# Nanobody designs against pancreatic alpha-amylase: what each change did

The target is pancreatic alpha-amylase from Endopterygota, an enzyme of starch digestion; the chain used may be only one domain of it.

Target sequence: MIRFRNVCWGTPMVNWWSNGNNKIAFGRGNCGFVAFNNEGQQDMLEVLQTGLPGGVYCDVISGDKVGNACTGKSIQVLADGRASININRDAEDGVIAIHLESRL

The binder is a nanobody of 120 residues, a single antibody domain that mainly uses three loops (CDR1, CDR2 and CDR3) to reach its target.

Starting design: DVQLVESGGGLVQAGGSLGLSCAASGTDISYNPMGWYRQAPGKQREMVATSIDDRRTLYADSAKGRFTISRDNAKNTVYLQMNSLKPEDTAVYYCNYLDLDGEDGIEMYWGQGTQVTVSS

A model of the two together, with the target as the first chain:
Amino acid sequence: MIRFRNVCWGTPMVNWWSNGNNKIAFGRGNCGFVAFNNEGQQDMLEVLQTGLPGGVYCDVISGDKVGNACTGKSIQVLADGRASININRDAEDGVIAIHLESRL
Amino acid sequence: DVQLVESGGGLVQAGGSLGLSCAASGTDISYNPMGWYRQAPGKQREMVATSIDDRRTLYADSAKGRFTISRDNAKNTVYLQMNSLKPEDTAVYYCNYLDLDGEDGIEMYWGQGTQVTVSS
């Protein structure tokens, strides 16, 4: 469906956050949320607005949603859309990503 | 079928400049993060610059003020202009694409890499 992809795809980034350096995060409409940590000297540990409905989400960079479980990291999004985001300085890709279809 | 092809690498003298490009196929890069990582021999791969969208970029500290990332969505291509190059910039430079709109969710793609060598 071209229309549903265009609503997620091409929507403005929302809830933009940066530490002013190499840590950033943002939502994509109400469809997804991504965070980057490229600071090799410092972990990222932030409470951020994801724009997603409350629930438990599987990070799709570190694993997959399989049945009712995550094979990698899981992230709890609170009812107000906020979540604790943790990306270690030693993380292989330095990225986490969650979206509506990775919700448990 | 997403493919990323880097070009523009080569040998350059310290203080010189070099432009890299990465052409994407099998996807539309509009509105998705795309950028450059590099890996020097014996070192961990590190982000250099990422074009988050048409307006926002992220630069590593080592690249700020010297490197500029840009994108041309009509050509489905991202560019890295590297100025004031130093020997420590010597690395294989990899194009990276984060597809936020994939049918199977979010996927990360990498190019084959292009060698940049900066001689002193």

Residues are numbered sequentially along each chain, not by an antibody scheme. The starting design had no pose that the modelling could settle on with confidence, so none of its residues could be assigned a reliable contact. Below, "the parent sequence" means the best design so far, and a candidate replaced it only when predicted to be better. Poses and verdicts alike were computed: a model's scoring of the predicted interface decided each outcome, and nothing was assayed.

1. The first candidate carried R56M, in CDR2. Arg56 had no dependable contact in the parent sequence, whose placement was itself uncertain. Against the parent, R56M was predicted to lose on binding, by a plain margin, and was dropped. Met56 had no reliable placement either. The change swapped a long, charged side chain for an uncharged one, but with no contacts on either side, the cause stayed open.

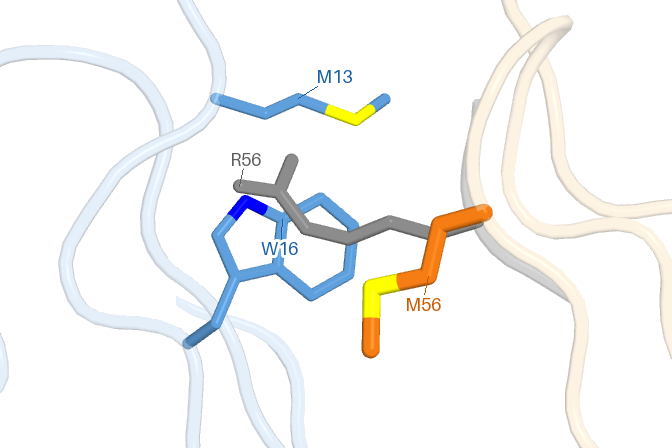
R56M in CDR2, with the old side chain in gray, the new one in orange, and target residues Met13 and Trp16 in blue. Dashes in these pictures mark polar contacts in a single prediction; the description keeps to bonds found in a majority of the models.

2. The next candidate carried Y59L, also in CDR2. Tyr59 had no contact that could be trusted. The Y59L variant's predicted binding plainly outperformed that of the parent sequence, and Leu59 was carried forward. The model now settled on a pose in which the backbone of Leu59 hydrogen-bonded to the target's Asn22. Since the side chain did not make that bond, its help was probably indirect: leucine is smaller than tyrosine and may let the loop sit better.

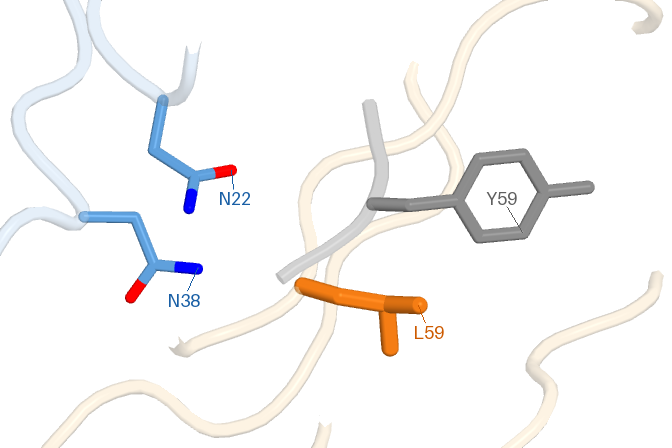
Y59L in CDR2, beside target residues Asn22 and Asn38.

3. This candidate combined L58P + L59F. In the parent sequence, Leu58 packed against the target's Asn22, Ile24, Phe36 and Asn38, while Leu59 held its backbone bond to Asn22. The pair was annotated as probably a much worse binder, and the parent stayed. Neither new residue had a confident placement. Proline is rigid and phenylalanine bulky, so either could have disturbed the loop; the pair does not show which did.

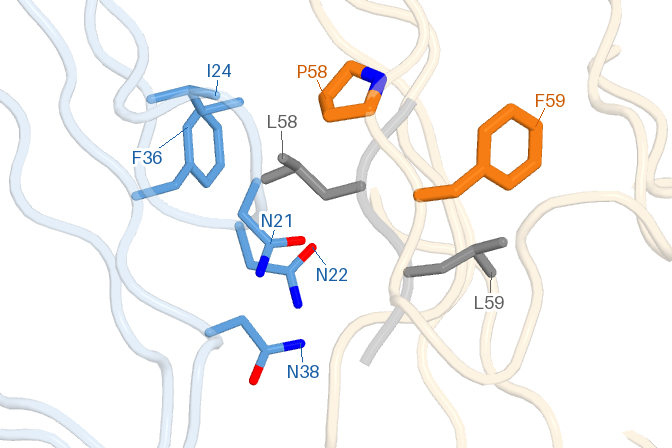
L58P + L59F in CDR2, near target residues Asn22, Ile24, Phe36 and Asn38.

4. Here the changes were L59Y + D104Y, the first restoring the starting residue. Leu59 supplied the backbone bond to Asn22; Asp104, in CDR3, made only light contact with the target's His99 and Glu101. Placed in the parent sequence, the pair was predicted to shift binding strongly in the unfavorable direction, and it was not kept. The confident pose was gone. The return of the larger Tyr59 may account for much of this, but the share due to Tyr104 is unknown.

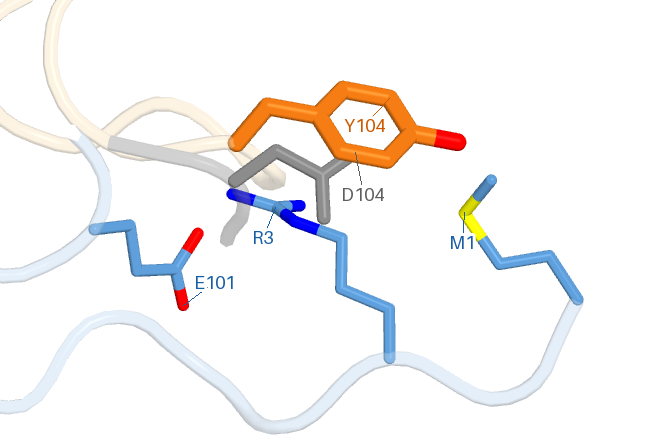
D104Y in CDR3, with target residues Met1, Arg3 and Glu101.

5. P33H was tried alone. Pro33, in CDR1, packed against the target's Phe36. Against the parent sequence, P33H was predicted to lose on binding by a large margin, so proline stayed. His33 had no confident contacts. A likely reason is that histidine, being more polar, suits a greasy neighbor such as Phe36 less well than proline does.

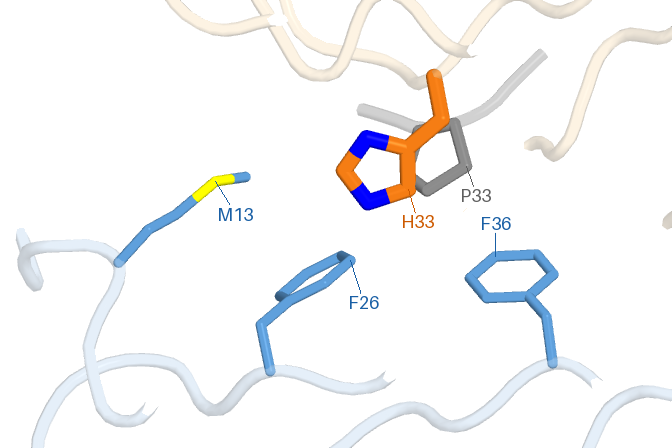
P33H in CDR1, with target residues Met13, Phe26 and Phe36.

6. This candidate joined L58F + L59Y. Leu58 packed on Asn22, Ile24, Phe36 and Asn38 of the target, and Leu59 held Asn22 through its backbone. The variant's predicted binding fell far below that of the parent sequence, which was retained. No reliable pose remained. Two neighboring leucines had become bulky aromatics, and crowding is a plausible cause, though the two effects cannot be separated.

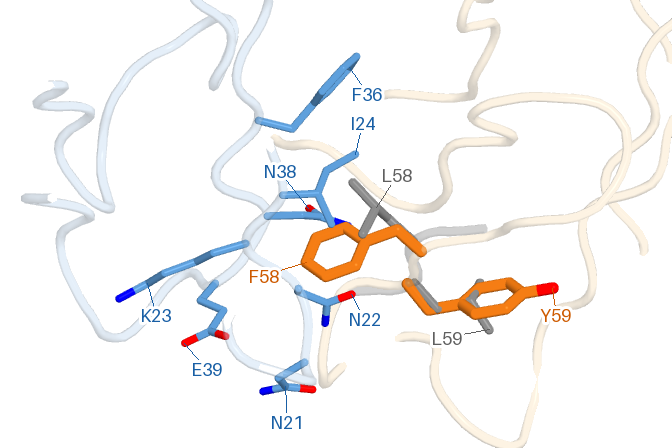
L58F + L59Y laid onto the earlier design's pose, near target residues Asn22, Ile24, Phe36 and Asn38.

7. P33H + T50N came next. Pro33 packed on the target's Phe36, and Thr50, in CDR2, lightly touched the same residue. The annotation was probably a much worse binder, and neither change was kept. Again the pose was not confident. P33H alone had already been predicted to cost a great deal, so this result says little about Asn50.

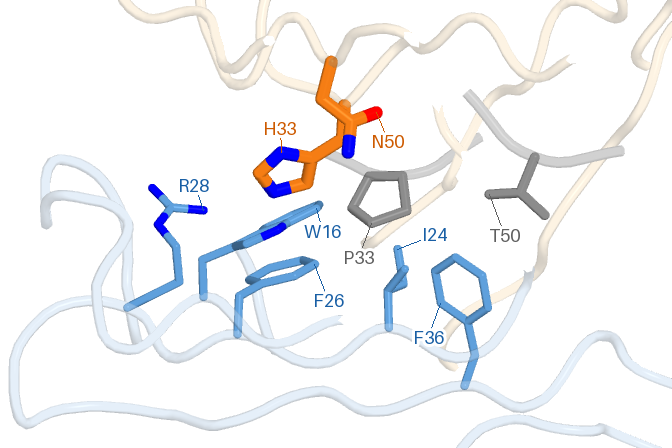
P33H + T50N, around target residues Phe26, Arg28 and Phe36.

8. The changes here were L59Y + L98I. Leu59 made its backbone bond to Asn22, and Leu98, in CDR3, packed against the target's Val34. In the parent sequence, the pair was predicted to move binding far in the unfavorable direction, and the parent was unchanged. Neither residue kept a dependable contact. Tyr59 was once more present, so the effect of the subtle leucine-to-isoleucine swap remains unresolved.

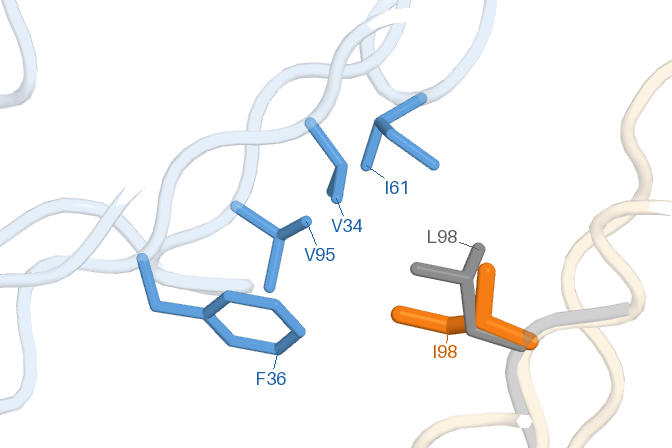
L98I in CDR3, laid onto the earlier design's pose, with target residues Val34, Phe36, Ile61 and Val95.

9. This candidate carried L58W + D101Y. Leu58 packed on Asn22, Ile24, Phe36 and Asn38; Asp101, in CDR3, packed on the target's Trp9 and formed a salt bridge with its Arg28. Against the parent sequence, the pair was predicted to lose on binding, plainly rather than drastically, and it was set aside. The confident pose disappeared. Trp58 may be too large for leucine's place, and Tyr101 lacks the charge to pair with Arg28, but the two were not tested apart.

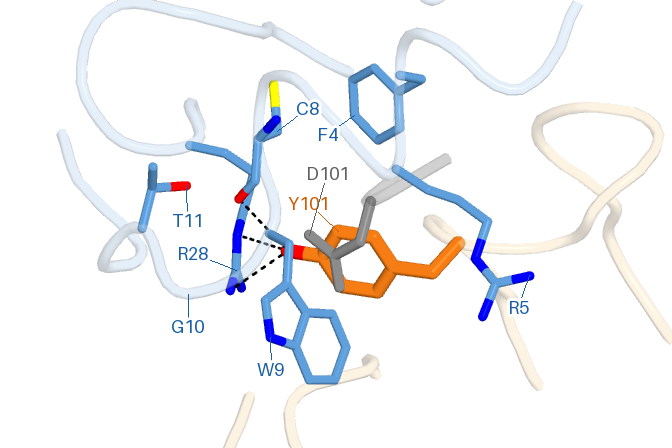
D101Y in CDR3, with target residues Arg5, Trp9 and Arg28.

10. Y31I + M108R changed CDR1 and CDR3 together. Tyr31 hydrogen-bonded to the target's Arg28 through its backbone, and Met108 packed on Ile61 and Val95. The variant's predicted binding outperformed the parent sequence by a large margin, and both changes were carried forward. Arg108 kept Ile61, lost Val95, and gained packing and a salt bridge with Asp93; Ile31 touched Arg28 only lightly. Ile106 also gained a backbone hydrogen bond to His99. The new pairing of opposite charges at Asp93 is a likely contributor, though Ile31 was not tested separately.

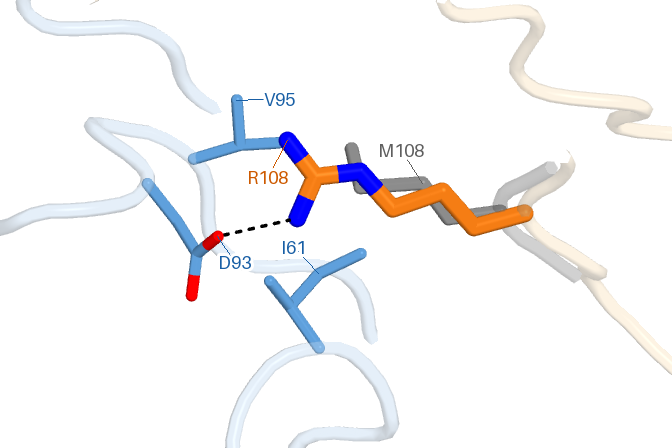
M108R in CDR3, with target residues Ile61, Asp93 and Val95.

11. This candidate carried G105N + I106S, both in CDR3. Gly105 lightly touched the target's Phe4 and His99; Ile106 packed on Ala97 and His99 and hydrogen-bonded to His99 through its backbone. The annotation was probably a much worse binder, and the parent stayed. Neither new residue held a steady contact. Elsewhere, Arg45 lost Glu92, and Leu100 exchanged Phe26 and Arg28 for Val34. Serine is smaller and more polar than isoleucine, which may have weakened the anchor, but Asn105 could also have contributed.

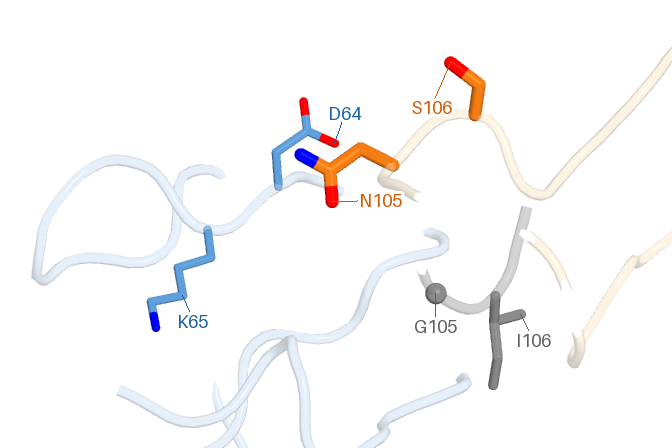
G105N + I106S, with the old binder laid onto the new pose, near target residues Asp64 and Lys65.

12. G105S + R108H was the next pair. Gly105 made light contact with Phe4 and His99, while Arg108 packed on Ile61 and Asp93 and formed the salt bridge with Asp93. Placed in the parent sequence, the changes were predicted to shift binding strongly the unfavorable way, and they were discarded. No confident pose survived. Histidine is shorter than arginine and less reliably charged, so a weaker hold on Asp93 is one possible reason; Ser105 is another.

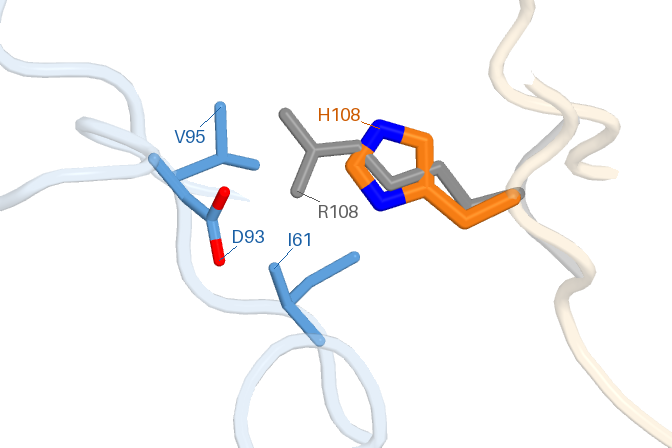
R108H in CDR3, with target residues Ile61, Asp93 and Val95.

13. This candidate joined D101R + G105S. Asp101 hydrogen-bonded to the target's Arg5 through its backbone, packed on Trp9 and formed a salt bridge with Arg28; Gly105 only grazed Phe4 and His99. Against the parent sequence, the pair was predicted to lose heavily on binding, and it was not adopted. Arg101 kept only the Trp9 contact, Ser105 packed on His99, and Ile106 lost its backbone bond to His99. Placing a positive charge near Arg5 and Arg28 probably caused repulsion, with any part played by Ser105 unclear.

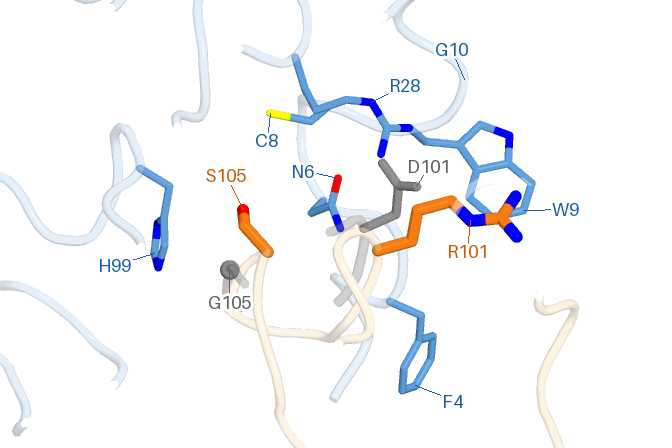
D101R + G105S in CDR3, with target residues Trp9, Arg28 and His99.

14. I31G + D101V came next. Ile31 lightly touched Arg28, and Asp101 held Arg5 through its backbone, Trp9 by packing and Arg28 by a salt bridge. The variant's predicted binding plainly outperformed that of the parent sequence, and both changes were carried forward. Val101 kept the backbone bond and Trp9, added packing on Cys8 and gave up the salt bridge; Gly31 still met Arg28 only lightly. Greasy packing by valine may have outweighed the lost charge pair, though Gly31 could have helped.

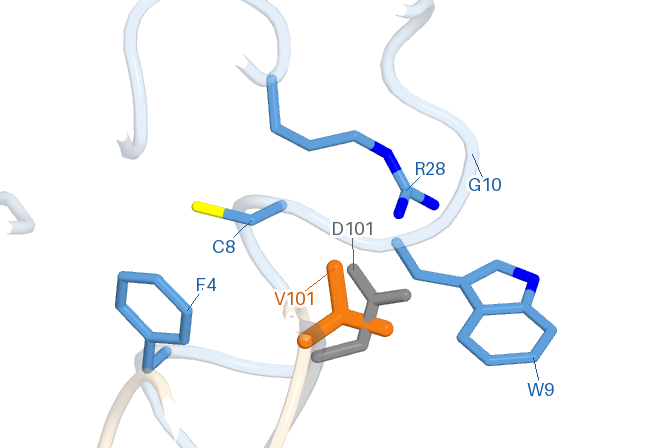
D101V in CDR3, with target residues Cys8, Trp9 and Arg28.

15. This candidate carried L58V + I106F. Leu58 packed on Asn22, Ile24, Phe36 and Asn38; Ile106 packed on Val60, Ala97 and His99 and kept its backbone bond to His99. The annotation was probably a much worse binder, and the parent stayed. Val58 lost Phe36. Phe106 lost Val60 but reached Phe4, Gly32 and Val34, keeping its other contacts. Elsewhere, the side-chain bond from Gln44 to the backbone of Asp90 and the packing of Val101 on Cys8 were lost. The larger ring may have displaced its neighbors, but the contacts do not fully explain so large a drop.

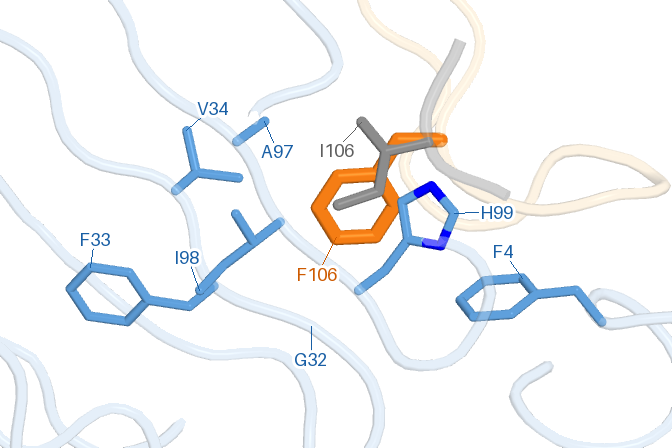
I106F in CDR3, with target residues Phe4, Val34, Ala97 and His99.

16. I52F was tried alone, in CDR2. Ile52 packed on the target's Ile24, Phe26 and Phe36. Placed in the parent sequence, it was predicted to shift binding far in the unfavorable direction, so isoleucine stayed. Phe52 kept all three contacts and added Trp16, and CDR1 gained contacts with Phe26 and Arg28. In exchange, the framework lost Tyr37's contacts with Asp93 and Gln44's bond to Asp90. The bulkier ring probably shifted the binder, trading one set of contacts for another.

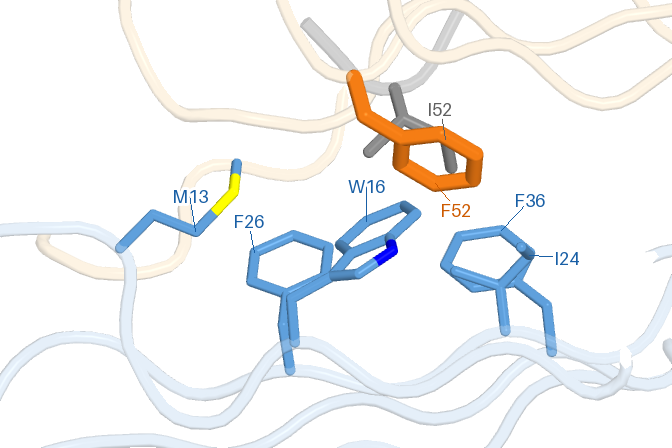
I52F in CDR2, with target residues Trp16, Ile24, Phe26 and Phe36.

17. This candidate carried V101F + I106P. Val101 hydrogen-bonded to Arg5 through its backbone and packed on Cys8 and Trp9; Ile106 packed on Val60, Ala97 and His99, with a backbone bond to His99. Against the parent sequence, the pair was predicted to lose heavily on binding, and the parent stood. Phe101 kept its contacts and added Arg28. Pro106 gained Phe4 but lost Val60 and the backbone bond, and Gly102 lost its backbone bond with Arg5. Proline's rigidity may have disturbed the loop, though Phe101 was not tested separately.

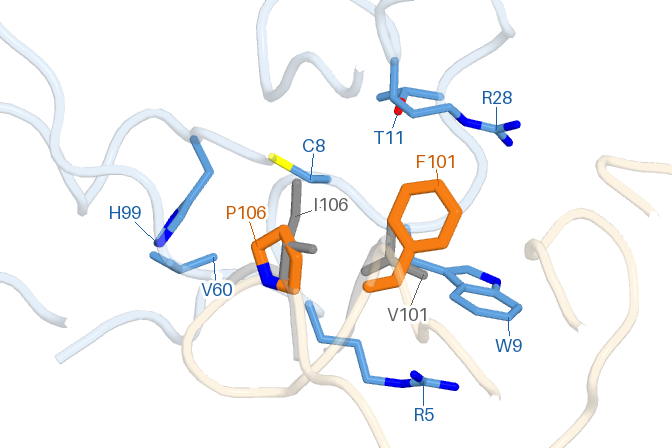
V101F + I106P in CDR3, with target residues Arg5, Trp9, Val60 and His99.

The overall best was therefore the parent sequence left by I31G + D101V. It differs from the starting design by Y31G, Y59L, D101V and M108R, and was predicted to bind far better, with a confident interface.

Final design: DVQLVESGGGLVQAGGSLGLSCAASGTDISGNPMGWYRQAPGKQREMVATSIDDRRTLLADSAKGRFTISRDNAKNTVYLQMNSLKPEDTAVYYCNYLDLVGEDGIERYWGQGTQVTVSS

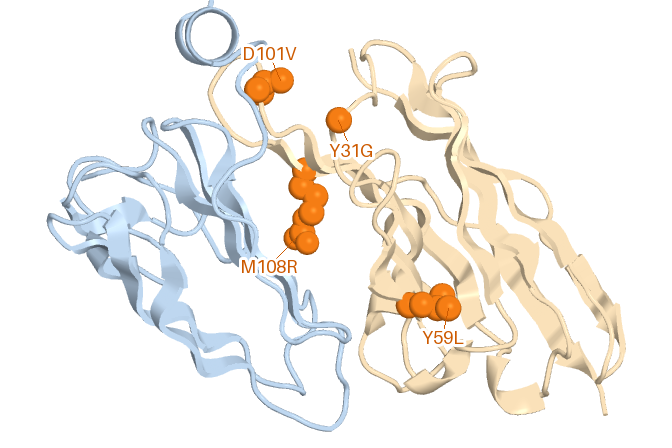
The whole final complex, with the target in pale blue, the binder in pale orange, and the side chains that differ from the start as orange spheres.

**What this target wants from a binder**

The predictions favor a compact, greasy center with charged contacts at its edge. In CDR2, Ile52 and Leu58 cover Ile24 and Phe36. Phenylalanine at 52 was predicted to be much worse by itself, and proline, phenylalanine, tryptophan and valine at 58 all appeared in losing pairs, so mid-sized leucine is the safer choice there. Leucine at 59 beat tyrosine in a direct comparison; aromatics are best avoided, even though the visible contact is through the backbone. In CDR1, Pro33 should stay against Phe36, while position 31 appears tolerant, since isoleucine and glycine both came in on winning pairs.

In CDR3, a modest greasy residue suits position 101, beside Cys8 and Trp9. Valine was in a winning pair, while arginine, tyrosine and phenylalanine were in losing ones. Ile106 packs on Val60, Ala97 and His99, and serine, phenylalanine and proline there all accompanied large predicted losses. Arginine at 108 suits acidic Asp93, and Arg45 in the framework reaches Glu92 and Asp93 with the same chemistry. Gly105 is best left alone for now, though its replacements were never tested singly. The evidence on positions 50, 98 and 104 is too entangled to support a rule.